# Side-chain changes in a minibinder against a DUF7674 protein

The target was the DUF7674 domain-containing protein from Zooshikella ganghwensis.

Target sequence: MSQSEFVYKLLSVCGGISSRWAGHLEFWEGEEAGHYNDMAVIVSYVVDSRVNNATDEFEVIFAIVEDAVNSSIRDTSELAIIGFLEGILLVGSHKGLTSKDFNDWLGVASNKSILELEQYFEGNT

Starting binder sequence: SKEERKERRERYLGGDYAKFLKKYLKKKNPDLSDEEVEEIVAEMMDGFIYEADDEVQVLIMELIAEEAEEFFEELVQ

Folding the sequences together gives this model.
């Protein structure tokens, strides 16, 4: 699964993202934003959805993320870990969330990545 | 490690985020010269990458999302 396929799979299951996505494309005026800029829009949508308890899509969203974390394509797995998982922790923390607010949907590889990221944020290792 | 995180930021995030910041600053501050924009972006990227400042990363991500919402709201007026 390529980075572009990963991003477009997520967009296909984020039913409320279309207005944000249209604005994102308009800001870029036909230029490619880059996948990490694309991911920032998706992360904001997911964090806002969690804040509003609108989690109906999360089972599918986080299943797609789990597949990307397990991808043999390193650029895709890094986008999933650094772009999405790290992103929802950092952005979420500014909105009162922690990793516990996503635990119900994390796959095995996603959960391992988050635990490693949390140890880093604590500055103990 | 802290060093691994700096390398990942530079390798994976830095290019895309710098590109966004340049476009953002030009749009919001059209009087800035290209040199002034490059200088401001370089300072922000230094904080993000070399100081490993999570607050700079959150700021960039929030700006990207805010611009997406603002442009949509303008379109539907």

All structures and binding effects described here were computed, and none was measured in an experiment.

## 1. L75A

The first step, L75A in the binder's third helix, left predicted binding about the same. Leu75 had rested against the target's Glu26, whereas alanine made no steady contact. That contact apparently contributed little, and the starting design was retained.

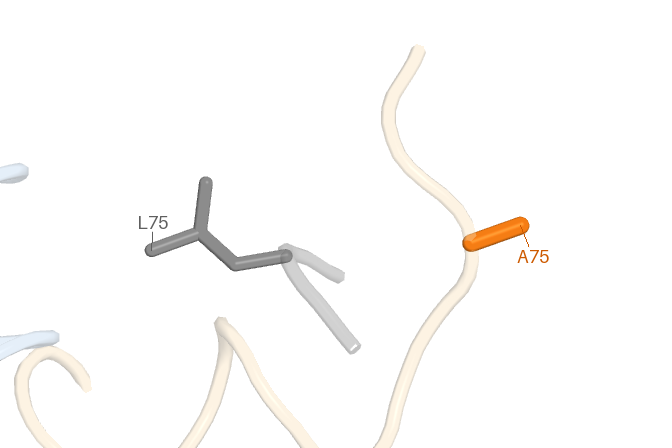
L75A, with the old binder laid onto the new pose and no target residue near enough to draw; close-ups show old side chains in gray, new ones in orange and target residues in blue. These views use one predicted model apiece and draw its polar contacts as dashes; the text follows the consensus of the predictions, so the two can differ.

## 2. M44V

With M44V, in the binder's second helix, computed binding was essentially unchanged. Neither methionine nor valine made lasting contact with the target, which probably explained the indifference. The swap was not kept.

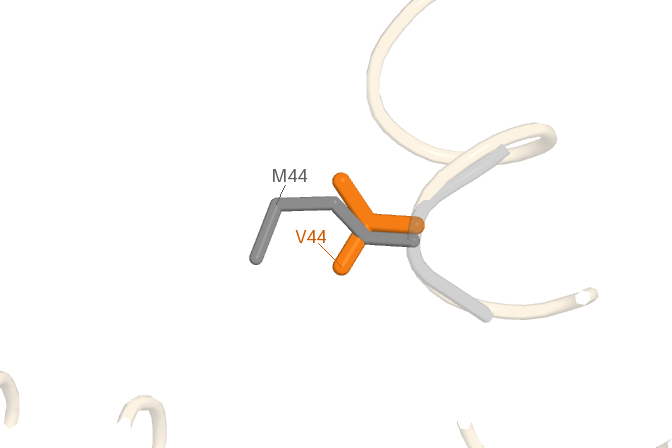
M44V, with no target residue close enough to be drawn.

## 3. F20Y, D54H, E67S and F71L

The variant combining F20Y, D54H, E67S and F71L was predicted to bind more weakly and was discarded. In the first helix, Tyr20 preserved contact with the target's Phe27 and Trp28. In the third, His54 added target Phe121 to an existing contact with Leu90, and Ser67 stayed against Phe27. Leu71 also held target Phe27 but lost Gly23 and Glu26. That smaller footprint, or a new hydroxyl beside the aromatic patch, may have been costly, but no swap could be singled out.

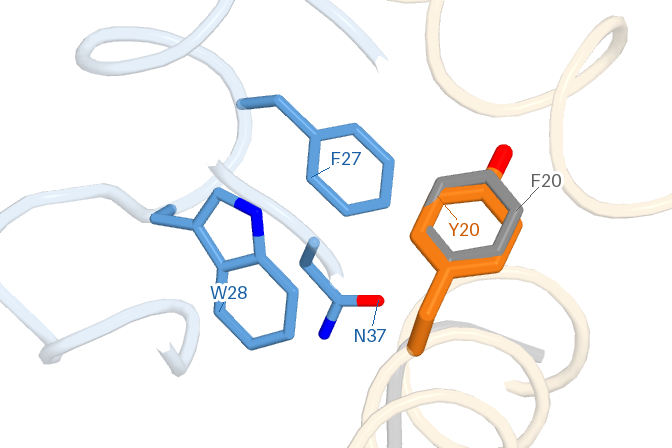
F20Y beside target Phe27, Trp28 and Asn37.

## 4. E67A

Computed binding went up with E67A, which became the best design so far. Both glutamate and alanine at this third-helix position touched the target's Phe27, so the likely benefit was replacing a carboxylate with a methyl group beside a nonpolar ring. Alanine also favors helices. Elsewhere, the binder's Tyr24 came into contact with the same ring, while its Glu69 lost a salt bridge to target Arg20.

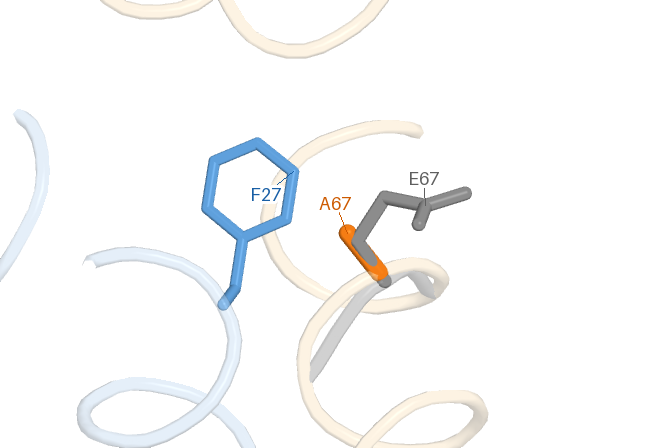
E67A beside target Phe27.

## 5. D16L and A68V

Pairing D16L with A68V lowered computed binding, and neither was kept. In the first helix, Asp16 had hydrogen-bonded to the backbone of target His35 and Tyr36. Leucine could not do so, although it still lay against Gly34 and Tyr36. In the third helix, Val68 touched target Arg20 as well as His24, which alanine had already reached.

The binder also lost the salt bridge from Arg8 to target Glu78, and the contacts of Tyr17 with Tyr36 and Ile64 with Asn37. Either the missing hydrogen bonds or the bulkier valine could have been responsible.

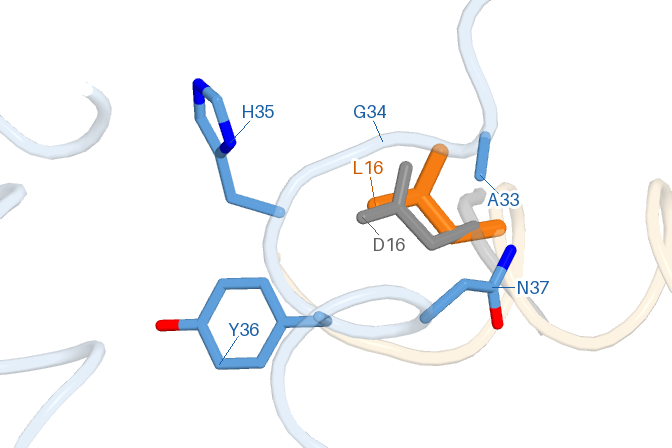
D16L with target residues Ala33 through Asn37.

## 6. Y17F and I64S

The design carrying Y17F and I64S was predicted to bind much more weakly and was dropped. Phe17, in the first helix, still met the target's Tyr36. In the third helix, Ile64 had fitted against target Asn37 and Ala40, whereas serine only grazed them and Val41. Several first-helix contacts disappeared too, including that of Leu13 with target Tyr36. Losing hydrophobic bulk at position 64 seemed the likelier cause, though it was not tested alone.

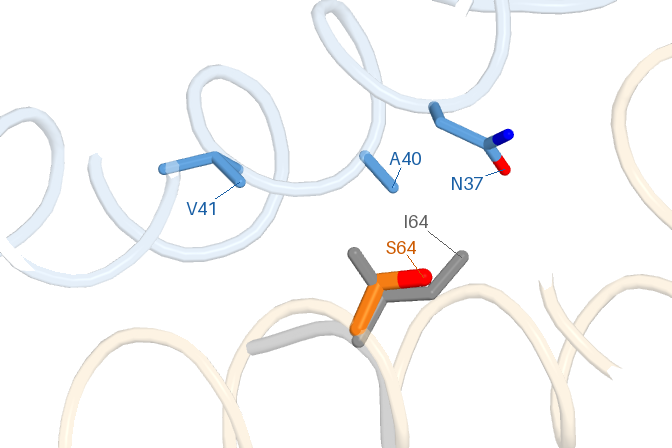
I64S near target Asn37, Ala40 and Val41.

## 7. K19Y and F72I

Computed binding fell sharply with K19Y and F72I, and the pair was rejected. Lys19, in the first helix, had lain against the target's Trp28 and hydrogen-bonded to the Glu32 backbone. Phe72, in the third, had touched target Ser19. The variant could not be placed reliably on the target, so its contacts were unknown and could not explain the decline.

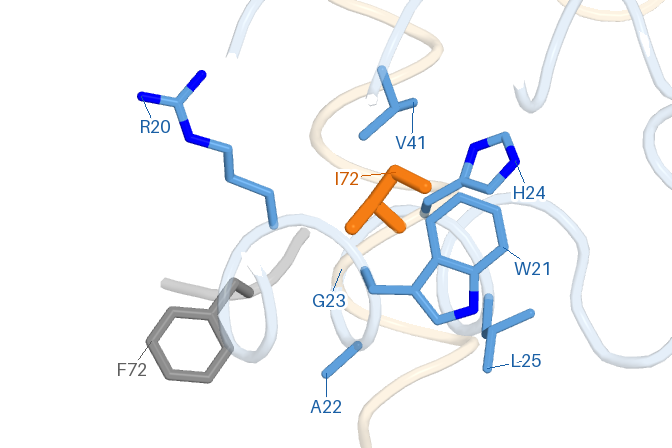
F72I, with the variant laid onto the earlier design's pose, near target Arg20 through Leu25 and Val41.

## 8. D54N

D54N made no appreciable difference to predicted binding and was not carried forward. Aspartate and asparagine at this third-helix position both touched the target's Leu90. They are similar in shape, and the charge evidently mattered little to that contact.

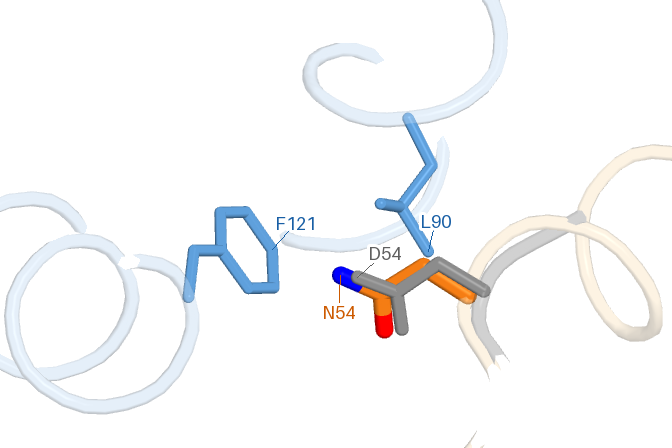
D54N near target Leu90 and Phe121.

## 9. M61L and F71A

With M61L and F71A, both in the third helix, the binder was predicted to bind more tightly and became the best design so far. Met61 had reached the target's Ala40, Val43, Gly87 and Val91, while leucine touched only Ala40 and Val91. Ala71 retained the phenylalanine's contacts with target Gly23, Glu26 and Phe27.

The contacts alone did not explain the gain. Leucine may have supplied hydrophobic bulk with less flexibility, or alanine may have let the helix settle more comfortably, but their contributions were not separated.

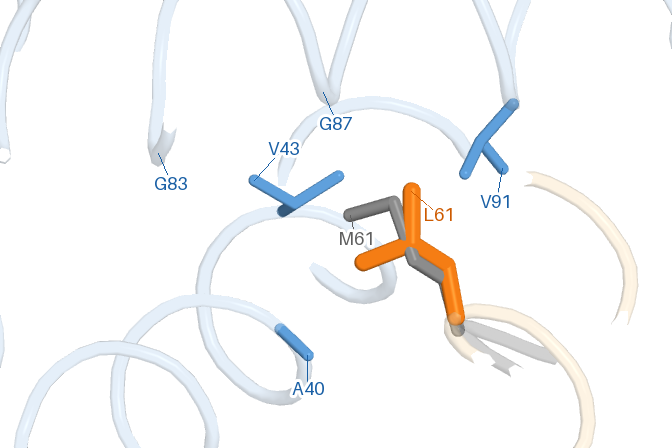
M61L among target Ala40, Val43, Gly83, Gly87 and Val91.

## 10. Y12D and L13I

The neighboring first-helix swaps Y12D and L13I sent computed binding down and were discarded. Tyr12 had spanned the target's Tyr36, Glu78 and Ile82. Aspartate retained only Tyr36 and brought a negative charge close to target Asp75 and Glu78. Since Ile13 preserved leucine's contacts with Tyr36 and Ile82, repulsion and lost surface at position 12 offered the more plausible explanation.

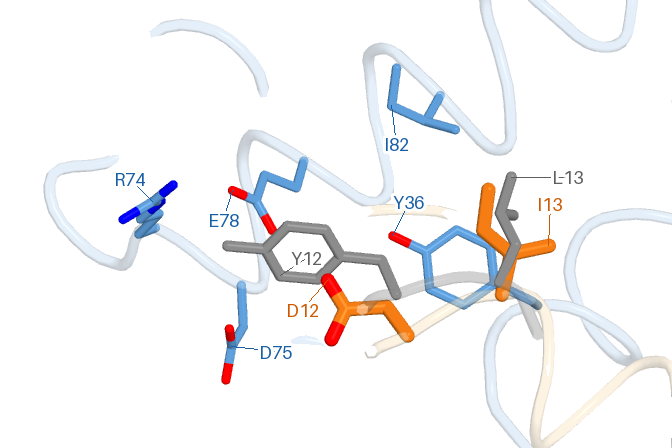
Y12D and L13I with target Tyr36, Arg74, Asp75, Glu78 and Ile82.

## 11. D16E, K19R, Y24H and K27Y

Predicted binding held roughly level after D16E, K19R, Y24H and K27Y, all in the first helix, and none was adopted. Glu16 added a hydrogen bond to the backbone of target Asn37, and Arg19 added one to that of Ala33. His24 stayed against target Phe27. Tyr27, however, made no steady contact, giving up lysine's interactions with target Phe27 and its salt bridge to Glu29. Gains and losses may have cancelled, or each may have been minor.

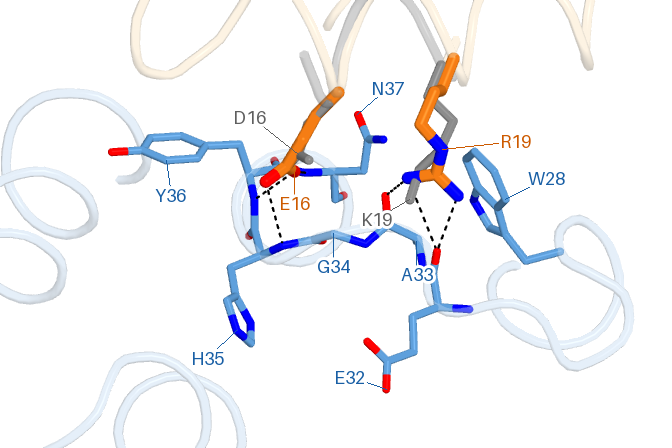
D16E and K19R with target Trp28 and Glu32 through Asn37.

## 12. R8L

R8L alone was predicted to weaken binding, so arginine stayed. From the first helix, Arg8 had both touched the target's Ile82 and formed a salt bridge with Glu78. Leucine preserved only the nonpolar contact, suggesting that the positive charge was valuable beside this acidic patch.

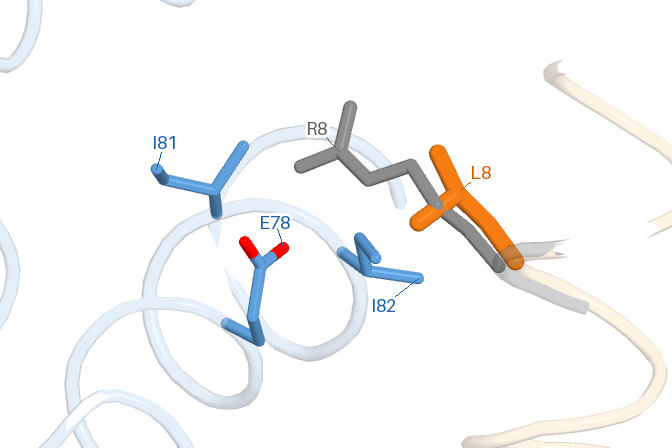
R8L near target Glu78, Ile81 and Ile82.

## 13. Y12D, K27I, V58H and F72T

Combining Y12D, K27I, V58H and F72T brought a large drop in computed binding, and the variant was set aside. Asp12 again sat near the target's Asp75 and Glu78. Ile27 touched target Phe27 but lost the hydrogen bond to its backbone and the salt bridge to Glu29. In the third helix, His58 kept valine's contacts with target Leu90 and His94, while Thr72 lost Ala22 and hydrogen-bonded to the backbone of Ser19 and Gly23. The drop exceeded that in step 10, hinting at costs beyond Y12D.

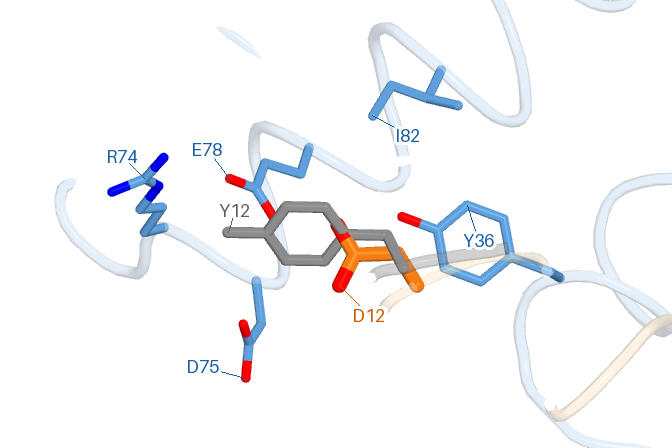
Y12D with target Tyr36, Arg74, Asp75, Glu78 and Ile82.

## 14. Y50E

Computed binding hardly moved with Y50E, which was not retained. Neither side chain at this second-helix position engaged the target steadily, so the added charge was probably too remote to matter.

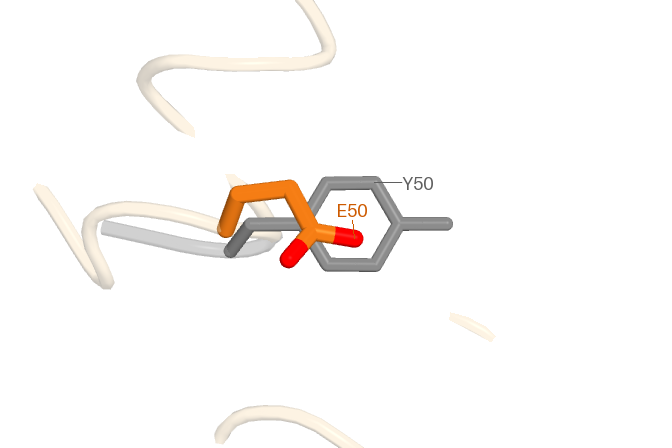
Y50E, with no target residue close enough to be drawn.

## 15. D46R, A52G, Q57M and L75A

The variant with D46R, A52G, Q57M and L75A was predicted to bind more tightly and took over as the best design so far. Positions 46, in the second helix, and 52, in a loop, had no steady target contact before or after. In the third helix, Met57 lay along target Glu86 as well as Leu90, which glutamine had already touched, and Ala75 this time maintained contact with Glu26.

The binder's Arg9 gained a salt bridge to target Glu86, and its Ser1 backbone hydrogen-bonded to Tyr120, although Asp54 now lay near the like-charged Glu86. Methionine's nonpolar reach may have helped, as may a less negative binder facing an acidic target, but the credit belonged to the group.

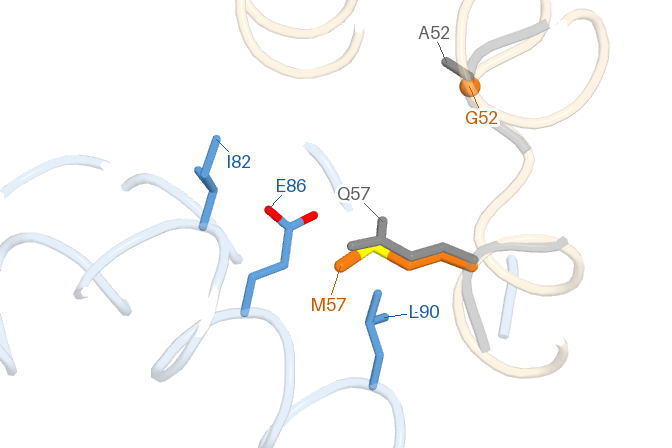
Q57M and A52G with target Ile82, Glu86 and Leu90.

## 16. A67T and F72L

Computed binding went down with the third-helix swaps A67T and F72L, and both were rejected. Thr67 still touched the target's Phe27, but the binder's Tyr24 no longer did, reversing a gain from step 4. Leu72 kept target Ser19 and lost Ala22. A branched, polar residue beside the ring and a shorter reach at position 72 were both plausible causes.

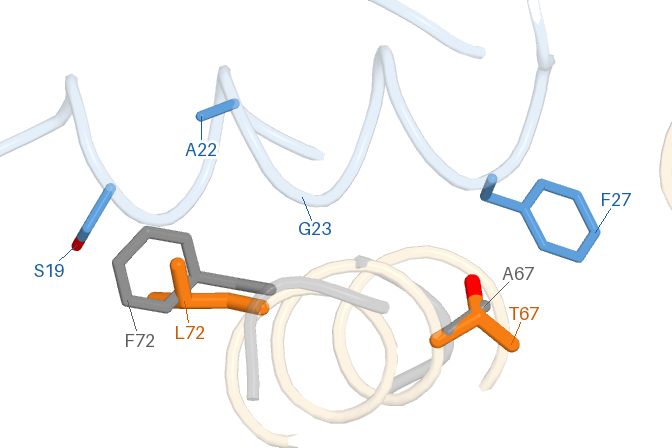
F72L and A67T with target Ser19, Ala22, Gly23 and Phe27.

## 17. L61A

The L61A variant was predicted to bind more weakly, so leucine remained. Leu61 had nestled against the target's Ala40 and Val91, which alanine could only brush. Since both methionine and leucine had reached these residues, the site appeared to need a sizable nonpolar side chain.

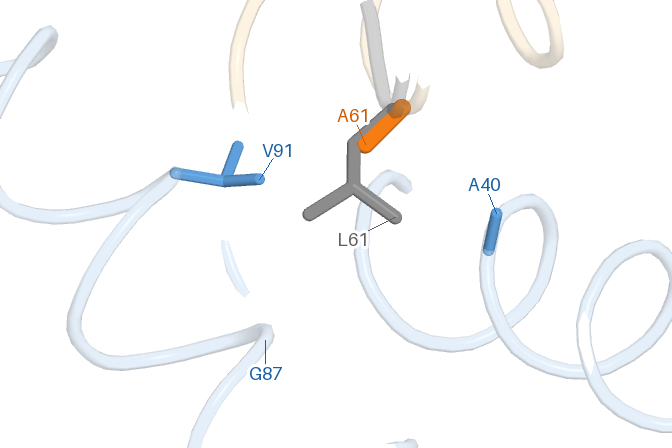
L61A near target Ala40, Gly87 and Val91.

## 18. D16L

On its own, D16L left computed binding about level and was not adopted. Leucine again lost the hydrogen bonds to the backbone of target His35 and Tyr36 while keeping contact with Gly34 and Tyr36. The binder's Lys19 gained a salt bridge to target Glu31, perhaps compensating. This tolerance shifted suspicion for step 5 toward A68V, although the binder had changed in between.

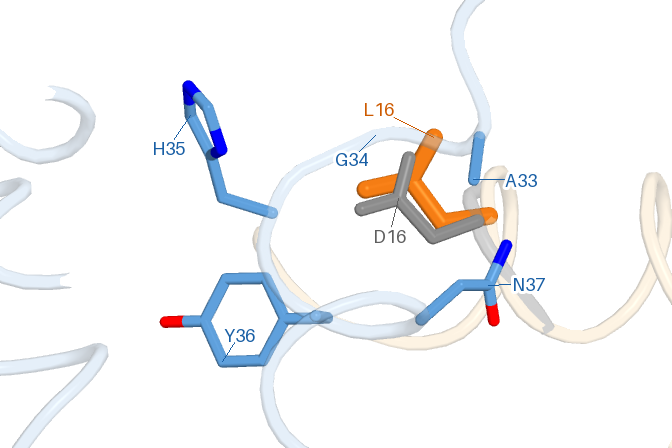
D16L with target residues Ala33 through Asn37.

## 19. D16E

D16E likewise produced no clear change in predicted binding, and aspartate stayed. Glutamate preserved the existing contacts and added a hydrogen bond to the backbone of target Asn37. With aspartate, glutamate and leucine performing alike, side-chain hydrogen bonds here seemed to offer little net benefit.

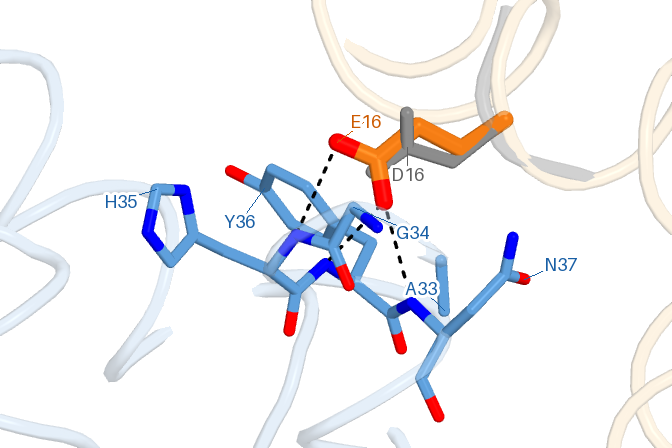
D16E with target residues Ala33 through Asn37.

## What the predictions favored

The best design overall came from step 15 and carried D46R, A52G, Q57M, M61L, E67A, F71A and L75A. It was predicted to bind much more tightly than the starting design, with a confidently modelled interface.

Final binder sequence: SKEERKERRERYLGGDYAKFLKKYLKKKNPDLSDEEVEEIVAEMMRGFIYEGDDEVMVLILELIAEAAEEAFEEAVQ

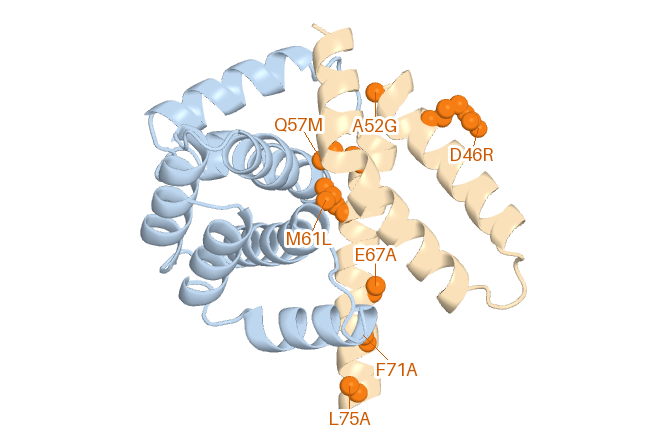
The whole final complex, with the target in pale blue, the binder in pale orange and side chains that differ from the start as orange spheres.

The binder's first and third helices carried the interface. In the first, the predictions favored arginine at position 8, paired with target Glu78, and probably tyrosine at 12, against Tyr36 and Ile82. Binder Arg5 and Arg9 paired with target Glu86, and Phe20 lay against Phe27 and Trp28, though none was tested alone. Position 16 tolerated either an acid or leucine.

In the third helix, the predictions favored substantial nonpolar side chains at 61 and probably 64, facing target Ala40, and alanine at 67, beside Phe27. Met57 and Ala71 were supported only as parts of groups. Phe72 appeared worth preserving, since every variant replacing it had weaker computed binding, although each included other swaps.

The predictions thus favored a binder that met the target's acidic residues with positive charge and its nonpolar patches with suitably sized hydrophobic groups. They argued against removing the charge at 8, shrinking 61 or placing a carboxylate at 67 and, less directly, against an acid at 12, serine at 64 or valine at 68.